Designing a minibinder against a DUF892 family protein

The target is a DUF892 family protein from Halobacteria.

Target sequence: MSDHQTEVRDFRDLFVAELEGVYDMELKLVDALEEMSGAATNDNLSKGFAIHRTETETQVEHVEAAFDALGREPTRRDNRIVDGLLAERERFDAGVSDDAVLNTYYLTAAIATERFEITSYEGLLVTAEQANLGADVTEPLERNLEQEAKTLRKLQALVEGTDGRTLWDRLPGSKRS

Starting binder sequence: SPEEMNAEEKRLVRNLEDFIARRISSGKPGDLDADELKALMSAVKSYRQENDASREFLARVHELKVEIFGLIFQ

Predicted complex (target, then binder):
């Protein structure tokens, strides 16, 4: 947070700050998924959001297990990036009445959210290595990362069923060196 | 654009419907086959790149994509 002063002094402090931010993220996502489940008009989508909420609650438990392994009580640090993702979804919910258009937005927003979660867990694992933290801290986080990666693969398959090339390679006029 | 689905479009839709039905009948959480889904969606995309897809086809594919989106989390 820009209003915090020098609370992060070493790699362990950085890991804890990042873990607190991930804890805040997961708790906010639980609430968002409950809201989306209640608002969705398609039965499978509503069920999917409700089940994913339960999976996210399990991910919260894994983050809490990482805190326990550190000998710390779980605490939240306001996650401003997640706030931005959720605020943008709220704007589209308020501004789009066509279900087909809104459901397309939800699909792309889900991909963006999954990528941020993956990046966040990868960051925790990098910082944990620098802090020499043990497997009792990192193993529950690795489980969350693996689950998010599986979910992203399925979302990408739904959006981008191509011959194995990336979307970039298929764009007109694009080149890679 | 044509209004009604032709035979090829019906086959592509049936493949998506069968995929959904198999996933629902299995009842096993998290068991959606991402490789099969990718192949099915790639076939739809290839068809659309080569053809003037019917309005019925486009609407039906969209409906099925929403169903699958929900199943991804189940």
């Amino acid at each position: 947070m820009s209003d915090h002063q020098t609370e992060v002094r070493d790699f362990r402090d950085l890991f804890v700050a990042e873990l607190e931010g991930v804890y805040d993220m997961e708790l906010k996502l639980v609430d968002a998924l409950e809201e989306m489940s209640g608002a969705a008009t398609n039965d499978n989508l509503s069920k999917g959001f409700a089940i994913h909420r339960t999976e996210t609650e399990t991910q919260v438990e894994h983050v809490e297990a990482a805190f326990d392994a550190l000998g710390r009580e779980p605490t939240r640090r306001d996650n401003r990036i997640v706030d931005g993702l959720l605020a943008e979804r709220e704007r589209f919910d308020a501004g789009v009445s066509d279900d087909a258009v809104l459901n397309t937005y939800y699909l792309t927003a889900a991909i963006a959210t999954e990528r941020f979660e993956i990046t966040s867990y990868e960051g925790l694992l990098v910082t944990a290595e620098q802090a020499n933290l043990g497997a009792d801290v990192t193993e529950p986080l690795e489980r969350n990362l693996e689950q998010e990666a599986k979910t992203l693969r399925k979302l990408q398959a739904l959006v981008e069923g191509t011959d194995g090339r990336t979307l970039w390679d298929r764009l007109p006029g694009s080149k890679r060196s | 654009s044509p209004e009604e689905m032709n035979a090829e479009e019906k086959r592509l839709v049936r493949n998506l419907e069968d995929f959904i039905a198999r996933r629902i009948s299995s009842g096993k959480p998290g068991d959606l086959d991402a490789d099969e889904l990718k192949a099915l969606m790639s076939a739809v995309k290839s068809y659309r790149q080569e053809n003037d897809a019917s309005r019925e086809f486009l609407a039906r594919v969209h409906e099925l994509k929403v169903e699958i989106f929900g199943l991804i989390f189940q």

All structures and binding outcomes here are computed predictions, and none comes from an experiment.

Round 1. Binder F73, in helix 3, rests against target G48, F49, H52 and T151. Does the replacement F73L enhance predicted binding over the starting design?

Result: Yes, it enhances predicted binding, and this variant becomes the running best. L73 gives up target T151, keeps the other contacts and adds a hydrogen bond between its backbone and that of target H52. The smaller hydrophobic side chain may let the backbones settle closer.

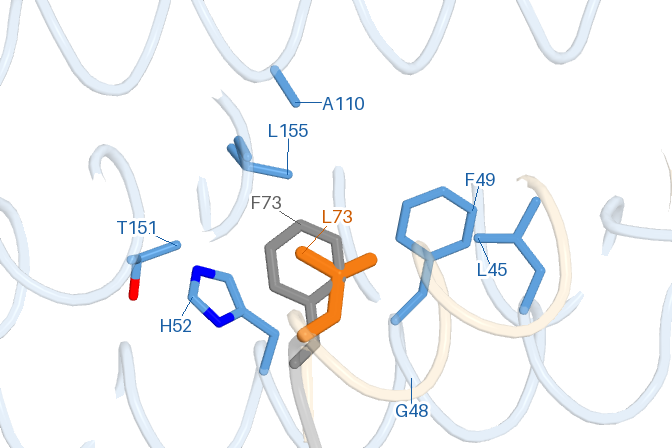
F73L near target G48, F49 and H52, with the old side chain gray, the new one orange and target residues blue. These views use one predicted model apiece and draw its polar contacts as dashes; only those that persist from model to model count as bonds in the text.

Round 2. Binder L73 touches target G48, F49 and H52. How does L73Q change predicted binding?

Result: It sharply erodes predicted binding, so leucine stays. Q73 still meets target G48 and H52 but loses F49. The binder shifts, and the losses elsewhere include a salt bridge from binder D35 to target R153. A polar amide probably suits this largely nonpolar patch poorly.

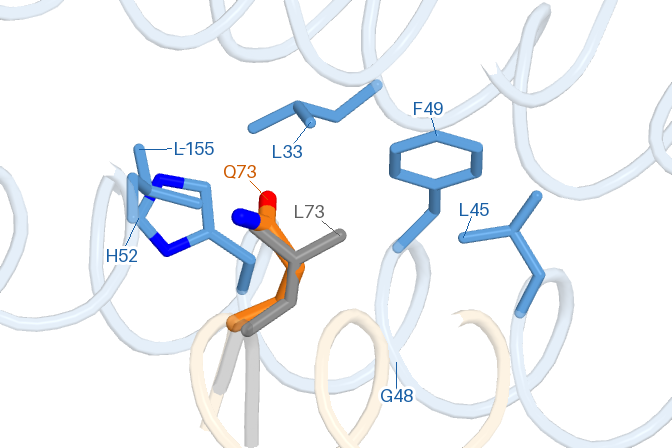
L73Q beside target G48, F49 and H52.

Round 3. Binder L37, in helix 2, lies against target A157 and L158. Does L37F make the modelled association less stable?

Result: Yes, the modelled association becomes less stable, and L37 is retained. F37 keeps those contacts and reaches target K154. That lysine gains a hydrogen bond from the binder's G30 backbone but loses binder L32, and binder D35 loses its salt bridge to target R153. The bulkier ring may disturb its neighbours.

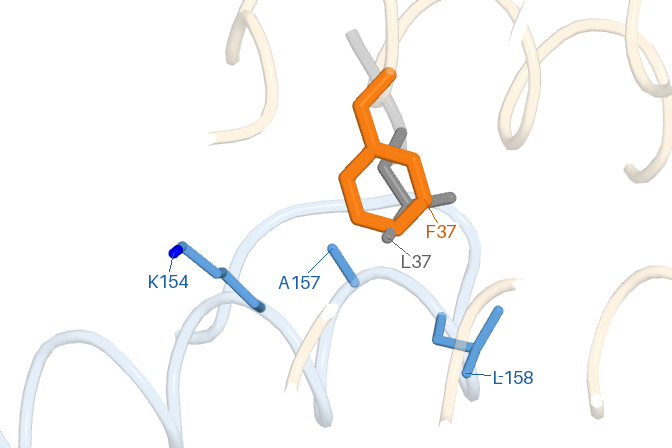
L37F with target K154, A157 and L158.

Round 4. Binder K65, in helix 3, leans on target L158. What is the verdict on K65I: tighter, looser or the same predicted binding?

Result: About the same in the prediction, so the running best stands. I65 also touches target L158, which suggests that either isoleucine or the hydrocarbon stem of lysine can supply this contact.

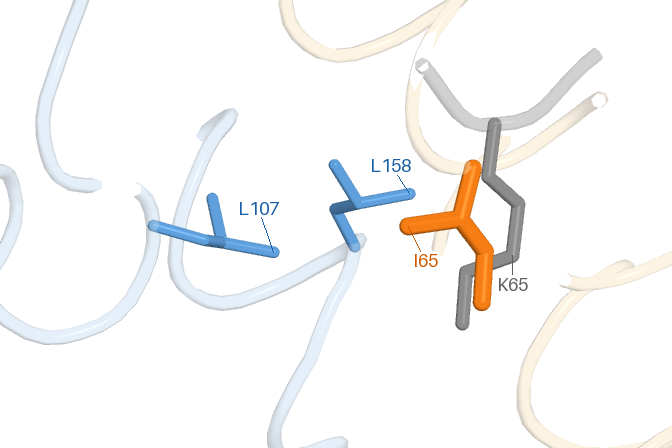
K65I near target L107 and L158.

Round 5. Binder K45, in helix 2, sits near the similarly charged target R170. Binder F69, in helix 3, nestles among target L45, F49, Y106, L107, A110 and L155. Would K45Q with F69M be expected to make binding worse or better?

Result: Neither, as predicted binding is about the same, and the pair is not kept. Q45 has no lasting target contact, while M69 holds target L45, F49, Y106 and L107 but loses A110 and L155. Elsewhere, binder G30 hydrogen-bonds to target K154 and binder K38 meets target G161. Methionine may be a fair hydrophobic substitute, though relief of charge repulsion at position 45 could mask a cost.

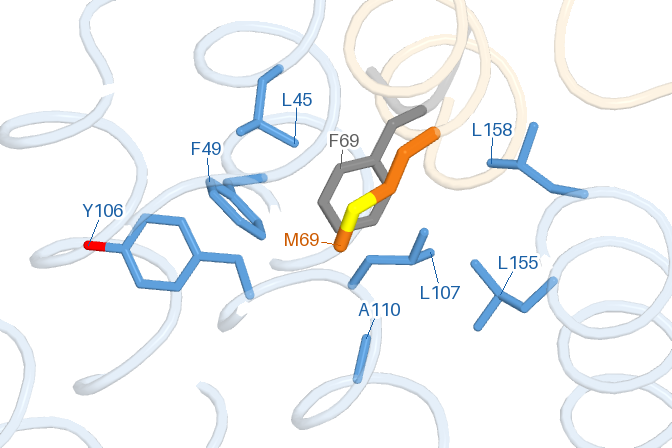
F69M among target L45, F49, Y106 and L107.

Round 6. Binder K45 lies near target R170, and binder L73 contacts target G48, F49 and H52. Say K45Y and L73W go in together: gain, loss or no real change in predicted binding?

Result: A large predicted loss, and neither is carried forward. Y45 touches target L158, V159 and E160 and hydrogen-bonds to the L158 backbone. W73 loses target F49 and the backbone bond to H52 while reaching A110, E114, T151 and L155. The binder moves, and its D35 salt bridge to target R153 breaks. Added bulk may force the move, but neither replacement can be blamed alone.

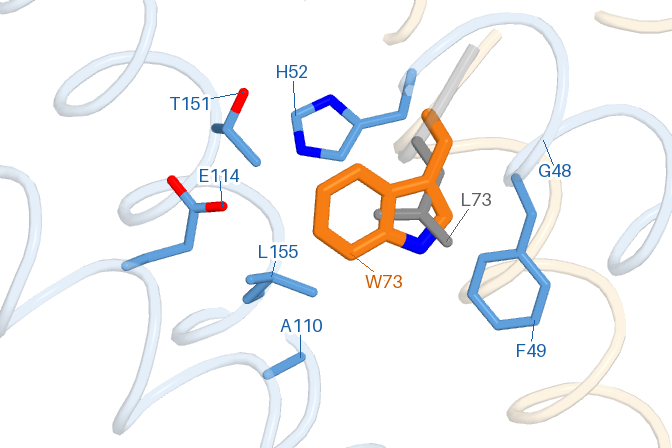
L73W with target G48, H52, A110, E114, T151 and L155.

Round 7. Binder F69 contacts target L45, F49, Y106, L107, A110 and L155. Does F69V enhance computed binding?

Result: No, it greatly reduces computed binding, and F69 stays. V69 reaches only target L45. Valine is hydrophobic but apparently too short to fill the pocket that phenylalanine and methionine reach into.

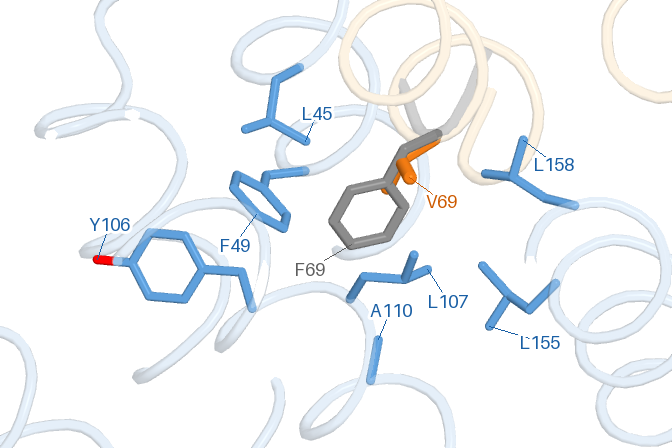
F69V among target L45, F49, Y106, L107, A110 and L155.

Round 8. In the running best, neither binder S42 in helix 2 nor binder L58 in helix 3 contacts the target consistently. Briefly, how does S42R with L58I change predicted binding?

Result: It leaves predicted binding much as it is, and the pair is set aside. R42 only grazes target G161 and D163, I58 makes no lasting contact, and binder G30 gains a backbone hydrogen bond to target K154. Both side chains seem too peripheral to add much.

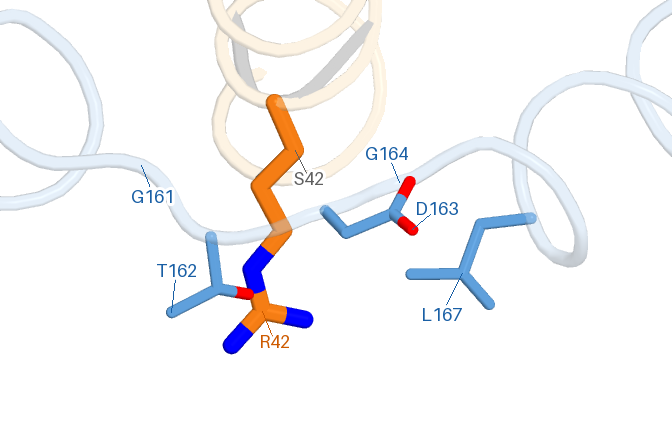
S42R near target G161 and D163, with the old binder overlaid on the new pose.

Round 9. Binder E67, in helix 3, hydrogen-bonds to target N42 and N44. Does E67N make the modelled association less stable?

Result: No, the modelled association becomes more stable, and E67N joins F73L in the running best. N67 keeps the bond to target N44 but not N42, and the binder's G30 backbone bonds to target K154. A shorter polar side chain may fit more comfortably. The contacts alone do not explain the gain, since the G30 bond also appears in variants that do not improve.

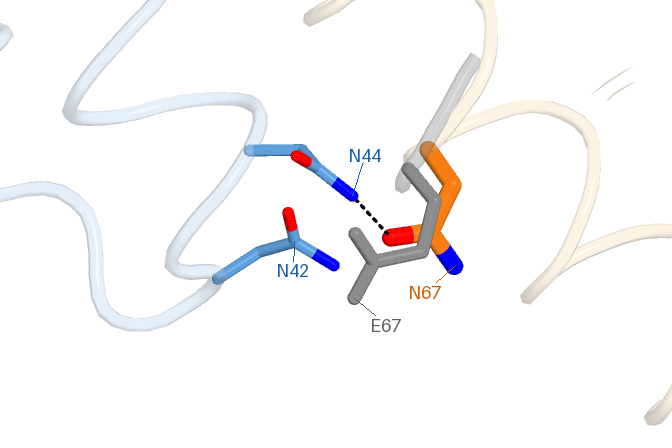
E67N beside target N42 and N44.

Round 10. Binder I68, in helix 3, presses against target L158. What is the verdict on I68Q: is binding predicted to be tighter, looser or the same?

Result: Much looser in the prediction, so I68 remains. Q68 still touches target L158, so the likely cause is chemical: a polar amide is a poor partner for leucine and is costly to shield from water.

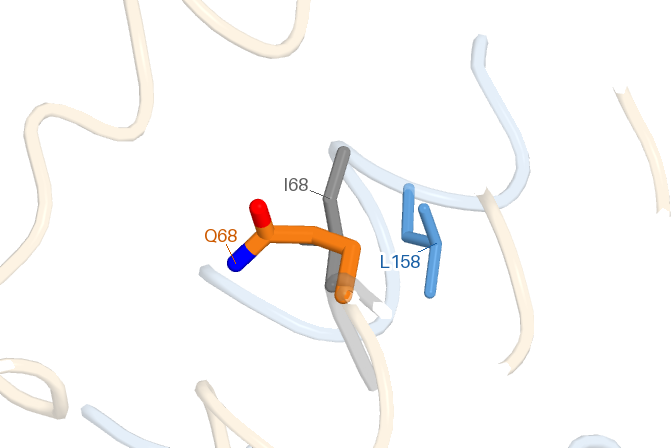
I68Q next to target L158.

Round 11. Binder E4, in a loop near the start of the chain, has no regular contact with the target. Hypothetically, would E4Y make predicted binding worse or better?

Result: Neither appreciably better nor worse in the prediction, and E4 stays. Y4 is also away from the target, which probably explains the lack of effect.

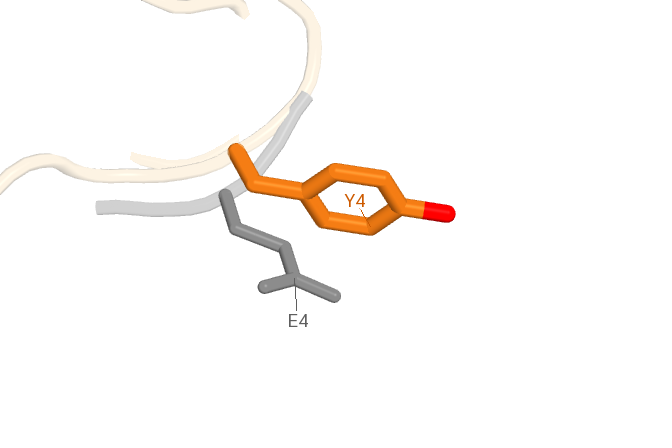
E4Y, with no target residue near enough to draw.

Round 12. Binder S42 and R48, both in helix 2, lack persistent target contacts. Say S42H and R48L are made together: gain, loss or no real change in computed binding?

Result: A loss in computed binding, so the running best is unchanged. H42 merely brushes target G161, and L48 does not engage the target. These contacts neither explain the loss nor show which replacement causes it.

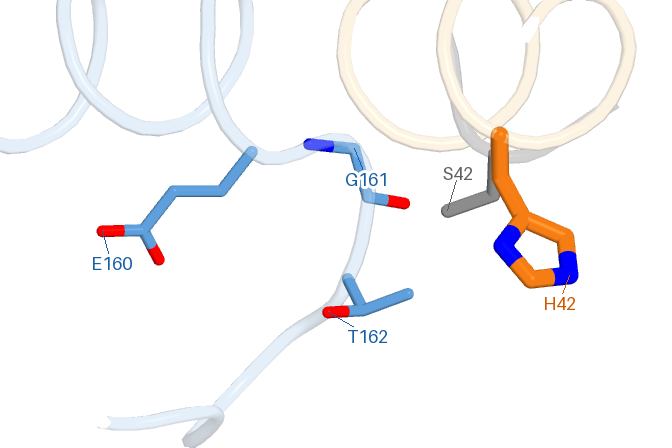
S42H near target E160, G161 and T162.

Round 13. Binder H62, in helix 3, rests on target A100 and hydrogen-bonds to the A100 backbone and to target T104. Does H62W enhance predicted binding?

Result: No, it strongly reduces predicted binding, and histidine is kept. W62 lies against target D99 and A100 without those hydrogen bonds. The binder changes position, and its G30 loses the bond to target K154. The larger ring probably cannot reproduce histidine's compact polar fit.

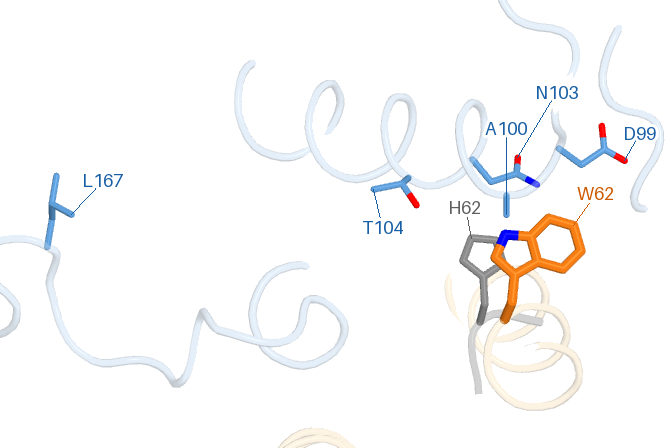
H62W with target D99, A100 and T104.

Round 14. Binder K38, in helix 2, touches target A157. In short, what does K38S do to modelled binding?

Result: It leaves modelled binding about as it is and is not adopted. S38 still touches target A157 and adds a hydrogen bond to the backbone of target G161. The long, charged side chain appears dispensable.

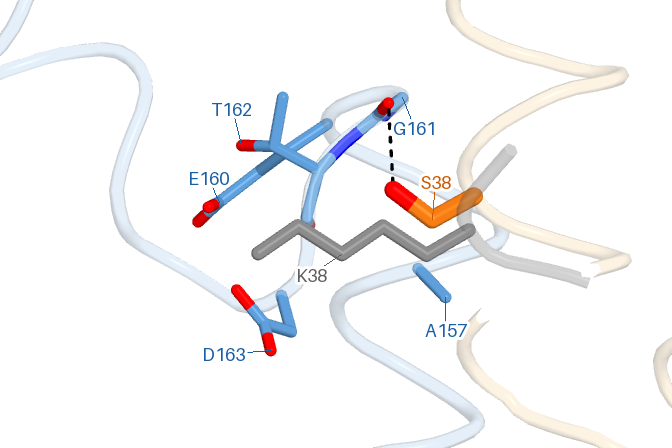
K38S beside target A157 and G161.

Round 15. Binder K38 contacts target A157, and binder N67 hydrogen-bonds to target N44. Does K38G with N67D make the predicted association less stable?

Result: No, the predicted association becomes more stable, and both enter the running best. G38 trades the contact with target A157 for a backbone-to-backbone hydrogen bond with target T162, while D67 bonds to target N42 as well as N44. Glycine may let the target loop approach, and aspartate may combine short reach with good hydrogen bonding, but their contributions cannot be separated.

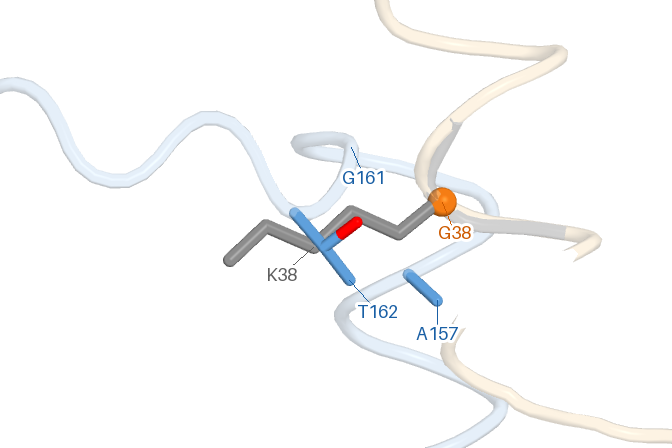
K38G near target A157, G161 and T162, with the old binder overlaid on the new pose.

Round 16. Binder L37 sits against target A157 and L158, and binder K65 also touches L158. What is the verdict on L37K with K65Q: tighter, looser or the same predicted binding?

Result: Far looser in the prediction, and neither is kept. K37 touches target K154 and L158 and hydrogen-bonds to the K154 backbone, but leaves A157. Q65 stays on target L158, while binder A34 parts from target K154. Placing a charge in a hydrophobic contact is a plausible cause, though K65Q may contribute.

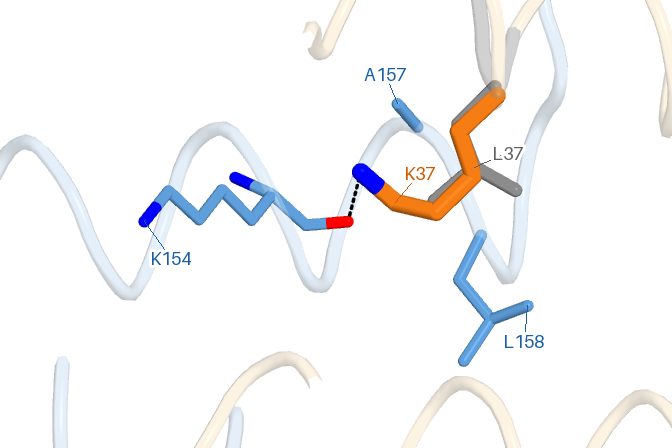
L37K with target K154, A157 and L158, the old binder overlaid on the new pose.

The best design overall comes from round 15 and differs from the start by K38G, E67D and F73L. Its predicted binding is far better than that of the starting design, and its interface is modelled with confidence.

Final binder sequence: SPEEMNAEEKRLVRNLEDFIARRISSGKPGDLDADELGALMSAVKSYRQENDASREFLARVHELKVDIFGLILQ

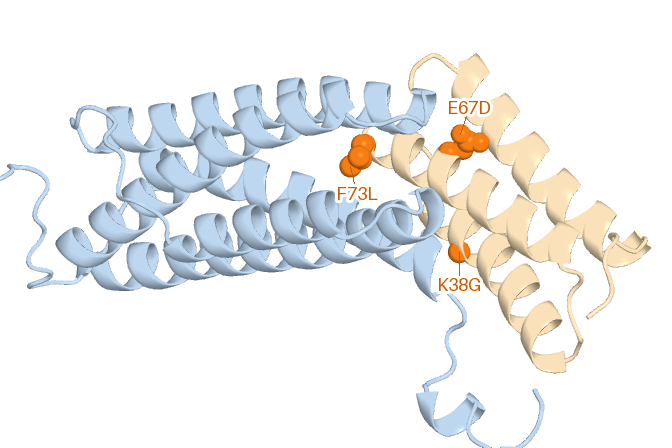
The whole final complex, with the target pale blue, the binder pale orange and side chains that differ from the start as orange spheres.

The predictions favor a hydrophobic core with carefully sized side chains. Binder position 69 needs a large nonpolar residue, phenylalanine or perhaps methionine, for the pocket around target L45, Y106 and L107. Leucine does best at binder position 73, against target G48, F49 and H52. Binder L37 and I68, with the untested M41 and I72, surround target L158, while binder position 65 accepts lysine or isoleucine.

Around that core, the predictions favor compact hydrogen-bonding residues: histidine at binder position 62 by target A100, and asparagine or aspartate at 67 by target N44. The best combination pairs that aspartate with glycine at binder position 38, by target T162. They disfavor glutamine at binder positions 68 and 73, a side chain as short as valine at 69, and bulkier rings at 37 and 62. Lysine at 37 and tryptophan at 73 also look risky, although each appears only alongside another replacement.